# Fitting a nanobody to the helices of an Hpt domain

An arginine stands out on one helix of this target, a long, charged side chain beside a patch of small, greasy valines and alanines. The protein is an Hpt domain-containing protein from Azohydromonas, and the binder was a nanobody of 115 residues. Nothing here was measured in an experiment: both the structures and the effects on binding were computed.

Target sequence: MTRPDDRVPDAPPPAAGASAALLPVLDAASVQRLRELDPDGRNGLIARILDTFVESLVRHAREFAQARAAGDHDALRRVAHTLKSSSASVGALDLSRTCADVERRVREGDVAALDAPLDLLAAHLQRLLVLAGRAAADSR

Starting nanobody: QVQLQESGGGLVQPGGSLRLSCAASGSISGIALMGWYRQPPGKQREWVATIFFTGSTDYADSVKGRFAISRDNAKNTVYLQMNDLKPEDTAVYYCNAFGGRRNSWGQGTQVTVSS

Predicted starting complex, target first:
Amino acid sequence: MTRPDDRVPDAPPPAAGASAALLPVLDAASVQRLRELDPDGRNGLIARILDTFVESLVRHAREFAQARAAGDHDALRRVAHTLKSSSASVGALDLSRTCADVERRVREGDVAALDAPLDLLAAHLQRLLVLAGRAAADSR
Amino acid sequence: QVQLQESGGGLVQPGGSLRLSCAASGSISGIALMGWYRQPPGKQREWVATIFFTGSTDYADSVKGRFAISRDNAKNTVYLQMNDLKPEDTAVYYCNAFGGRRNSWGQGTQVTVSS
């Protein structure tokens, strides 16, 4: 059985999100701050935060790809802006720092050498999505 | 809700080729990656290949150089070109799509490599 409490037993709880597979690659101090908001994990807060984060990664990954194919630097800046803060809040610090670099470069007009930072951003997105996707594939 | 439909499986001799297709329909706007898994007889399901929203691809070591995954975005279809097939490639092949919380899976298509 699961933990007592606000689990009224009508239906089994939803399967743990694939998003927990991200925890080993997230910044430990950031994860600890999140755990303090839900001691003992009774409210499932971390799982919900990470599920929301992965859903945001999926949506922004599509926007990133579309913007990059179109050469739309302002759209790239907007995606980077959003991912910068959401990834920082969960401790995905490599992604957050790369997003900050892309946002800054576009804002300052430094767009001639943007391909390398964009490749790095895509690589960080890909790493996180692969972890979440393979964990989801291993659960039923 | 995403529906996945595989096709293209069959019986083939060693050294032969097959091309699998996976057509996606429904709420496909949320799919970030698609790929193929396979389940050999009596074994656990194993990852084969993935294609990302960027077009980048990745493969299991056992199939590198022989298999190629590709995507036709206009048709929302992913393909697995399988060349130089070996008896070890015998399995049910499953298409998979990941869009956040859960994978969507097809029904599977049988590939049998046998003399």

Residues are numbered sequentially along each chain, without an antibody numbering scheme.

In the starting model, the nanobody's first binding loop, CDR1, offered backbone hydrogen bonds to that arginine, the target's Arg62. CDR2 lay around the target's Gln126, Leu129 and Val130. From CDR3, Phe98 rested against the target's Val54, Ala132, Gly133 and Ala136, while framework residues covered its Arg134 and Ala137. A script chose the changes, building each candidate on the best design so far, the current lead.

## CDR2 against the target's helices

The first candidate put glycine in place of Ser56 and arginine in place of Gly99, and was predicted to bind about as well as the starting nanobody. Serine's hydrogen bond to the target's Gln126 dwindled to a glancing contact, while Arg99, like the glycine before it, only brushed the target's Val58. The nearby phenylalanines traded some contacts, and the lead stayed as it was.

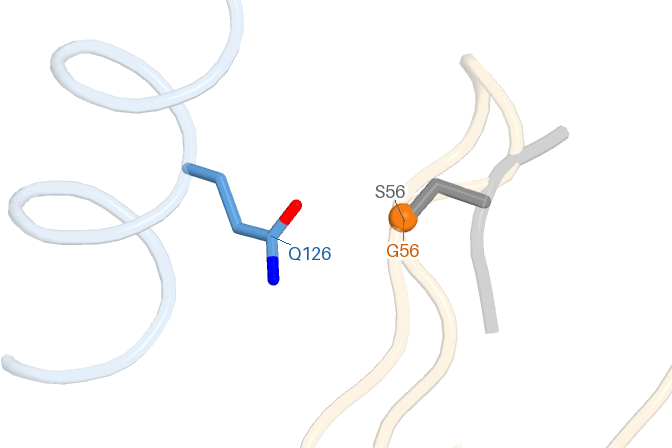
Glycine in place of Ser56 beside the target's Gln126, with the old side chain in gray, the new in orange and target residues in blue. In every panel, a dashed line is a polar contact in that particular model; the discussion ignores those that don't recur across predictions.

Aspartate in place of Ser56 caused a large drop in predicted affinity. No reliable binding arrangement emerged, so there were no new contacts to inspect. A charged group may be hard to accommodate where the small, neutral serine had met the target's Gln126.

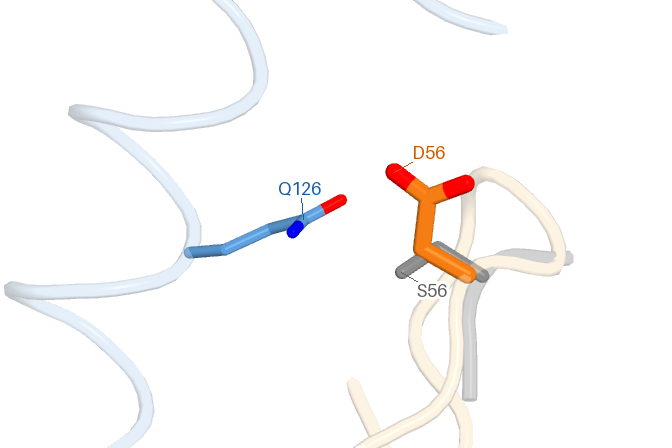
Aspartate in place of Ser56, with the target's Gln126.

Carrying tryptophan in place of Phe53 and lysine in place of Arg101, the nanobody was severely impaired in computed binding. Phe53 had nestled against the target's Ala61, Leu125 and Leu129, and Arg101 had formed a salt bridge with its Asp51. The new complex could not be modelled with confidence, leaving either the bulkier ring or the shorter basic side chain as a possible cause.

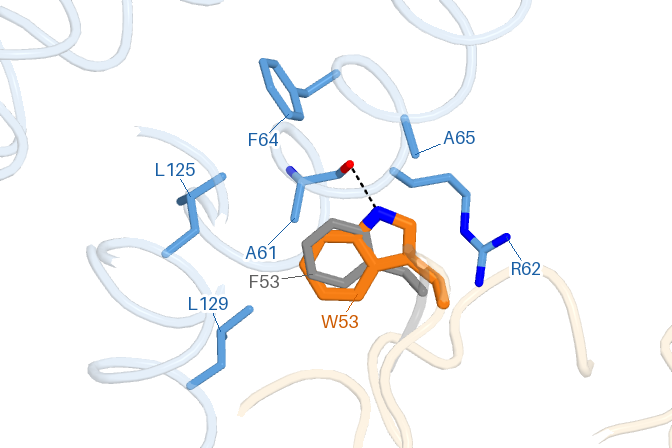
Tryptophan in place of Phe53, with target residues including Ala61, Arg62, Leu125 and Leu129.

Leucine in place of Phe52 gave a better predicted binder, which became the current lead. Leucine touched the same target residues as the ring had, Gln126 and Val130, while neighboring Phe53 lost contact with the target's Leu129. The contacts do not explain the gain, though a smaller hydrophobic side chain may sit more comfortably against this helix.

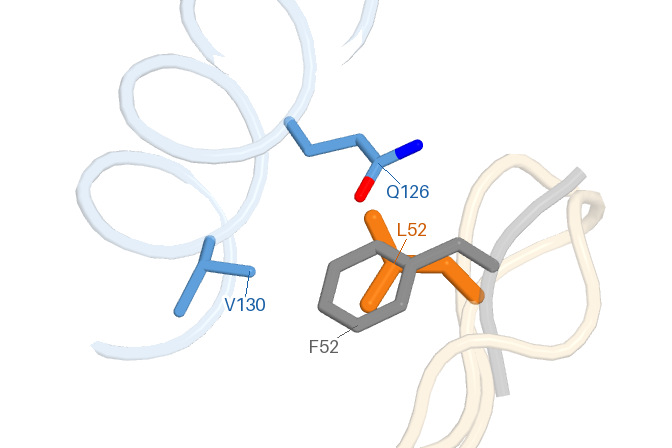
Leucine in place of Phe52, with the target's Gln126 and Val130.

## The CDR3 loop

Methionine in place of Phe98, together with lysine in place of Gly100, sharply reduced predicted affinity. The nanobody docked differently: Met98 lay against the target's Arg33 and Leu34, away from the patch Phe98 had covered, and Lys100 made a backbone hydrogen bond with that same arginine. Losing the flat aromatic ring or crowding the glycine's position could each have unsettled the original fit.

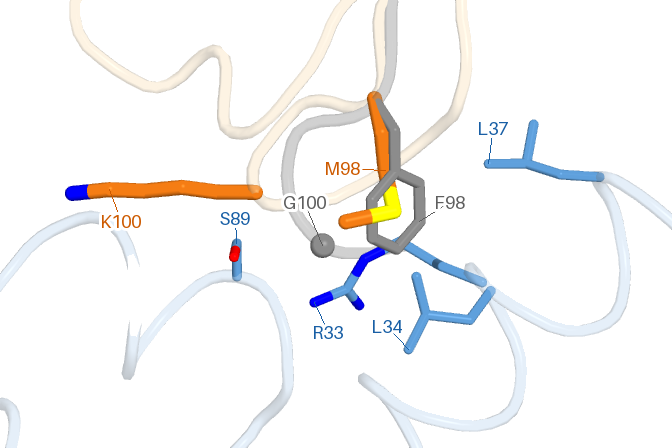
Methionine in place of Phe98 and lysine in place of Gly100 near the target's Arg33, Leu34, Leu37 and Ser89, with the old binder laid onto the new pose.

With tyrosine in place of Gly100 alone, modelled binding was far weaker than the current lead's. Glycine had skimmed the target's Val54, Glu55 and Val58, whereas the tyrosine version found no convincing placement. There may be little room for a side chain here, or the loop may need a backbone shape that glycine adopts easily.

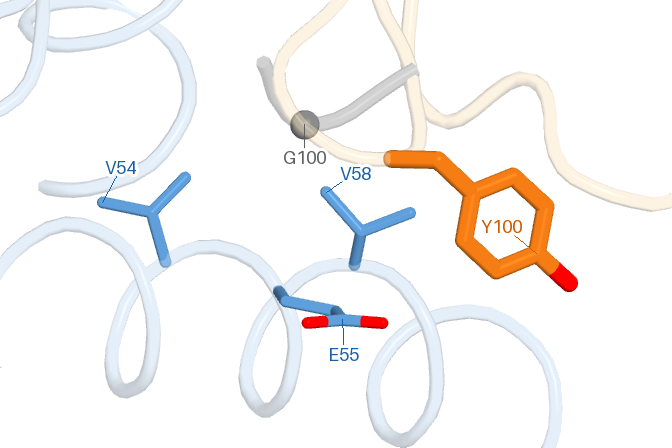
Tyrosine in place of Gly100, with the target's Val54, Glu55 and Val58.

## Around Gln126 and Arg62

Glutamate in place of Asp58, with threonine in place of Gly99, made a better predicted binder, and both were carried forward. The nanobody's Asp58, originally paired with the target's Arg134, had no steady partner in the current lead. Glutamate, one carbon longer, hydrogen-bonded to the target's Gln126 and lay against Val130, while Thr99 only grazed the target's Val58. The extra reach is a plausible explanation, but this candidate did not separate the changes.

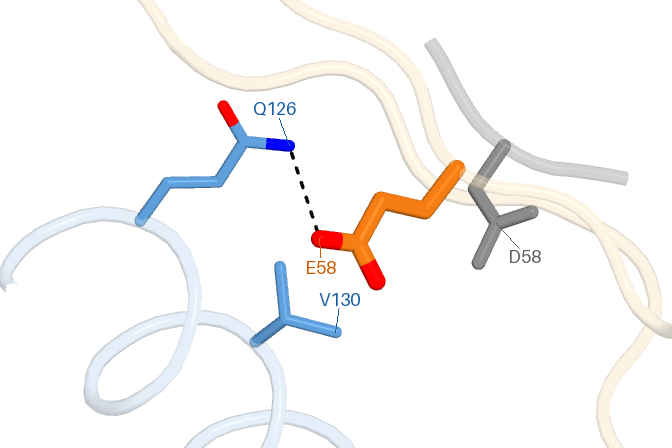
Glutamate in place of Asp58, with the target's Gln126 and Val130.

Aspartate in place of Leu52 and isoleucine in place of Thr99 lowered predicted affinity steeply. Asp52 still touched the target's Gln126 but gave up Leu129, and Ile99 made no lasting contact. The nanobody shifted, and its backbone hydrogen bond to the target's Arg62 passed from Ile31 to Ser29. Putting a charge against a hydrophobic surface was probably costly, although isoleucine may have contributed.

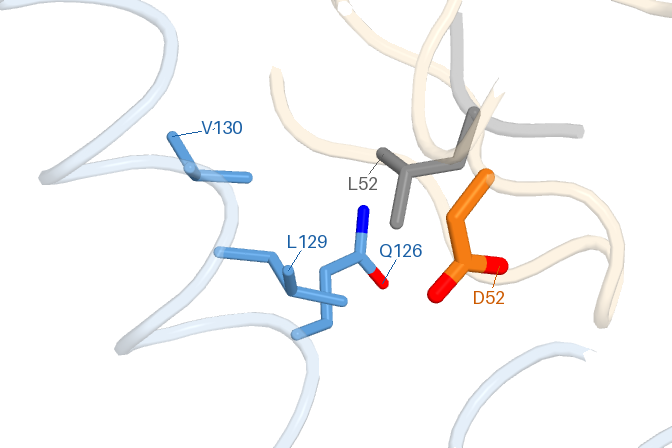
Aspartate in place of Leu52, with the target's Gln126, Leu129 and Val130.

Given alanine in place of Thr50 and tyrosine in place of Phe53, the nanobody was greatly impaired in computed binding. Tyr53 kept the ring's contacts with the target's Ala61 and Arg62 and added a hydrogen bond to the Ala61 backbone. However, position 50 lost its light touch on the target's Val130, and Leu52 came away from Leu129. An added hydrogen bond need not pay for looser packing, though neither change could be blamed alone.

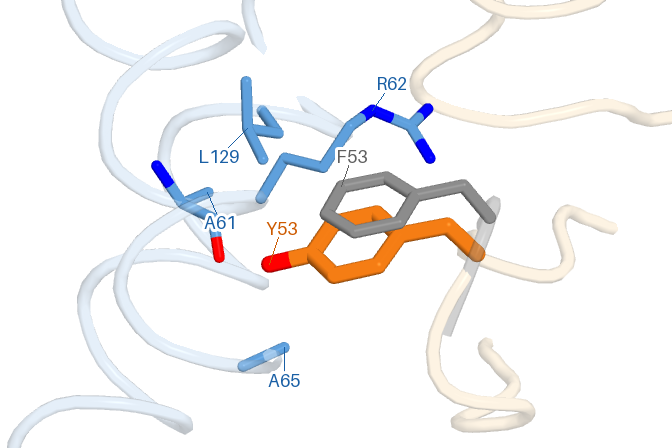
Tyrosine in place of Phe53, with the target's Ala61, Arg62, Ala65 and Leu129.

Lysine in place of Glu58 produced a worse predicted binder than the current lead. The hydrogen bond to the target's Gln126 disappeared, and only a faint contact with Val130 remained. With the target's Arg127 and Arg134 in the neighborhood, a positive charge was probably unwelcome.

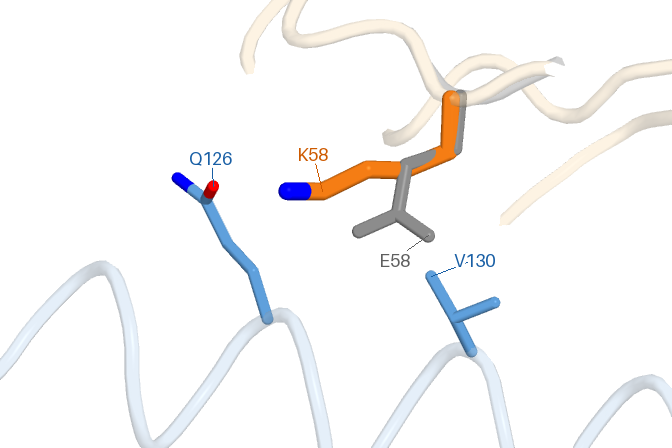
Lysine in place of Glu58, with the target's Gln126 and Val130.

Glutamine in place of Gly30, paired with arginine in place of Glu58, also reduced predicted affinity. Gln30 merely brushed the target's Val58 and Arg62. The nanobody's Arg58 skimmed the target's Gln126 and Val130 without glutamate's hydrogen bond, echoing the lysine result, though glutamine's share was unknown.

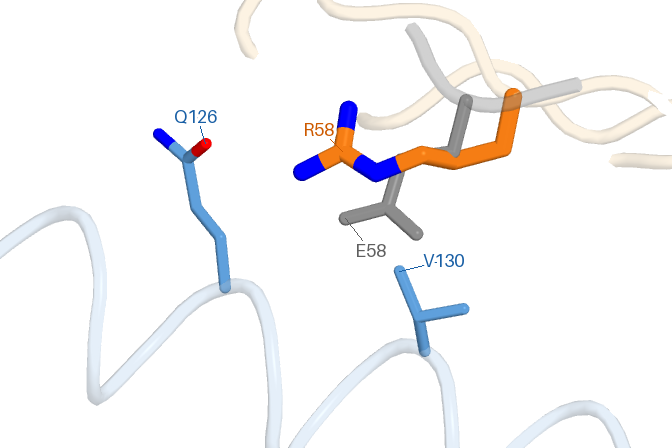
Arginine in place of Glu58, with the target's Gln126 and Val130.

With serine in place of Gly30 and glycine in place of Ser56, computed binding improved, and this candidate became the current lead. Position 30 remained in light contact with the target's Arg62. Gly56 again gave up the hydrogen bond to the target's Gln126, but Glu58 gained a salt bridge with Arg127. Glycine may have let CDR2 settle differently, yet it had brought no gain in its earlier pairing, so the credit stayed with the pair.

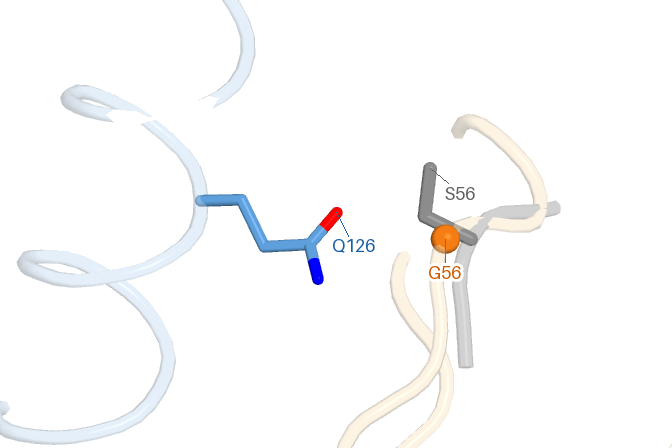
Glycine in place of Ser56, with the target's Gln126.

Proline in place of Ala32 and histidine in place of Glu58 gave a weaker predicted binder. Proline kept alanine's contact with the target's Val58. Histidine still lay against the target's Gln126 and Val130 but made neither glutamate's hydrogen bond nor its salt bridge. Backbone hydrogen bonds from Ile31 to the target's Arg62 and from Thr57 to its Gln126 also vanished, so both the missing acid and a stiffer CDR1 were suspects.

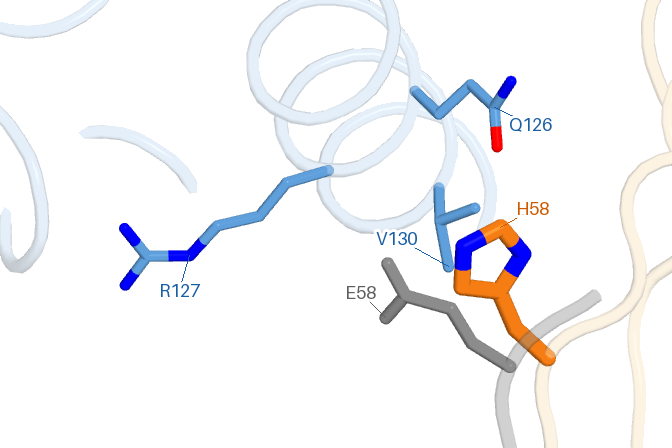
Histidine in place of Glu58, with the target's Gln126, Arg127 and Val130.

Valine in place of Ile31 was neutral for predicted affinity and was not kept. The hydrogen bond to the target's Arg62 survived, as makes sense for a bond made through the backbone: trimming a carbon from the side chain left it available.

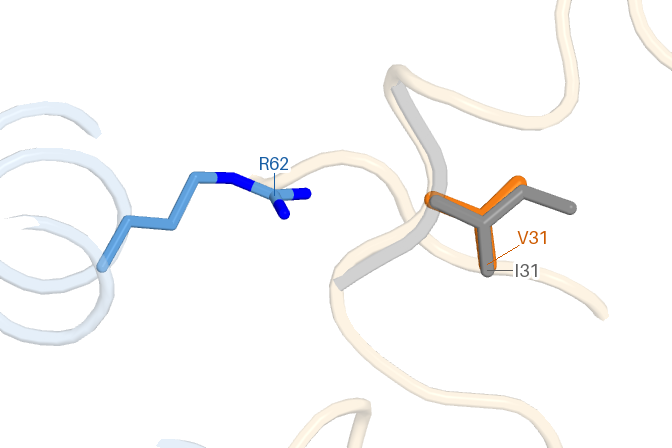
Valine in place of Ile31, with the target's Arg62.

Carrying aspartate in place of Glu58, the nanobody was essentially unchanged in computed binding, so glutamate stayed. The shorter acid touched the target's Val130 but lost the hydrogen bond to Gln126 and the salt bridge with Arg127. This suggested that negative charge mattered more than those particular bonds, and cautioned against crediting the earlier gain to glutamate's reach alone.

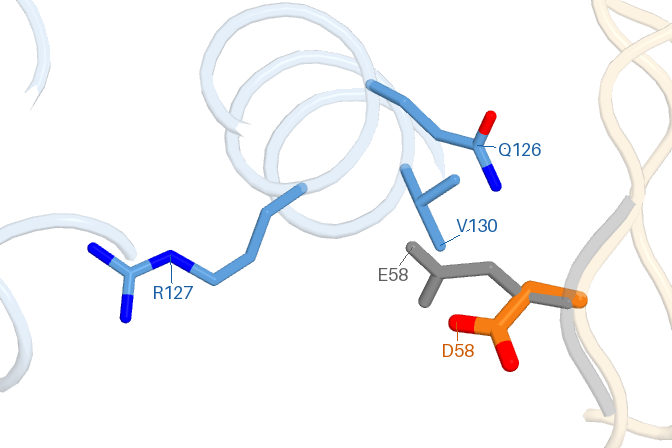
Aspartate in place of Glu58, with the target's Gln126, Arg127 and Val130.

## CDR3 and the edges of the site

Threonine in place of Gly56, with arginine in place of Gly100, made a far worse predicted binder. Thr56 restored a hydrogen bond to the target's Gln126, while Arg100 only grazed its Val54 and Glu55. Meanwhile, the nanobody's Thr50, Leu52 and Thr57 lost their respective contacts with the target's Val130, Leu129 and Gln126. The result fitted the earlier trouble with large residues at position 100, although threonine could also have disturbed CDR2.

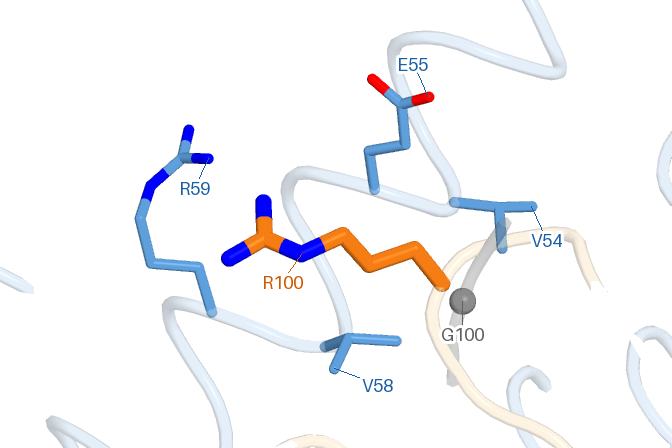
Arginine in place of Gly100, with the target's Val54, Glu55, Val58 and Arg59.

Threonine in place of Met34 and serine in place of Asn103 raised predicted affinity, and both were kept. Neither residue at position 34 made steady contact with the target. Asn103 had hydrogen-bonded to the backbone of the target's Ala136, whereas serine only brushed Ala136 and Ala137. The contacts do not account for this gain, which might reflect how the nanobody supported its loops.

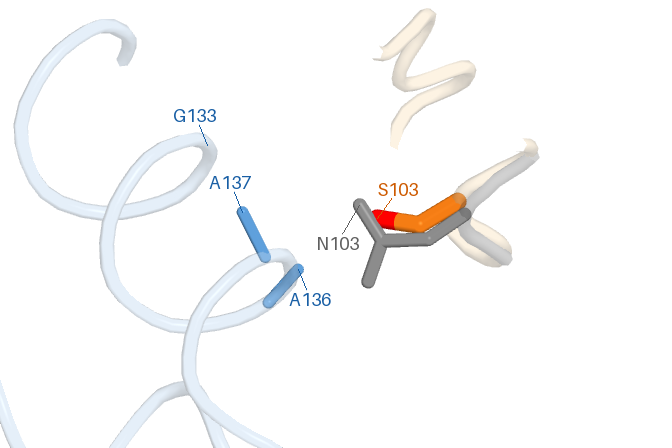
Serine in place of Asn103, with the target's Gly133, Ala136 and Ala137.

## What this target wants

That last candidate was the best overall, with a confidently modelled interface and far better predicted binding than the start. It carried Ser30, Thr34, Leu52, Gly56, Glu58, Thr99 and Ser103.

Final nanobody: QVQLQESGGGLVQPGGSLRLSCAASGSISSIALTGWYRQPPGKQREWVATILFTGGTEYADSVKGRFAISRDNAKNTVYLQMNDLKPEDTAVYYCNAFTGRRSSWGQGTQVTVSS

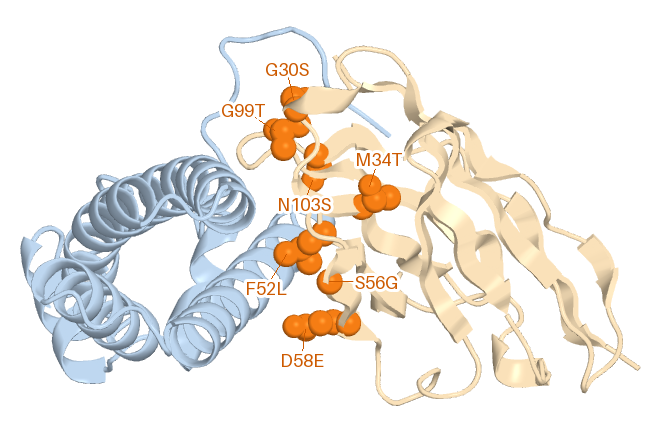
The whole final complex, with the target in pale blue, the nanobody in pale orange and side chains that differ from the start as orange spheres.

The predictions favor a CDR1 backbone that can hydrogen-bond to the target's Arg62 through positions 29 to 31, with isoleucine or valine equally acceptable at 31. In CDR2, they favor leucine at 52 against the target's Gln126 and Leu129, a small, uncharged residue at 56, and an acid at 58 near the target's Gln126, Arg127 and Val130.

The rest of the modelled interface relied on Phe53 against the target's Ala61 and Arg62, Phe98 over its small hydrophobic residues, and Arg101, now paired with its Glu55. These were only ever replaced alongside other changes, so keeping them is prudent rather than proven. The framework's Tyr37, Trp47 and Trp105, never varied, covered the target's Arg134 and Ala137.

The predictions argue against positive charge at the nanobody's position 58, aspartate at 56 and probably at 52, and bulky replacements for Gly100. On the whole, they favor compact side chains that preserve the fit against the helices over an extra hydrogen bond gained while that packing loosens.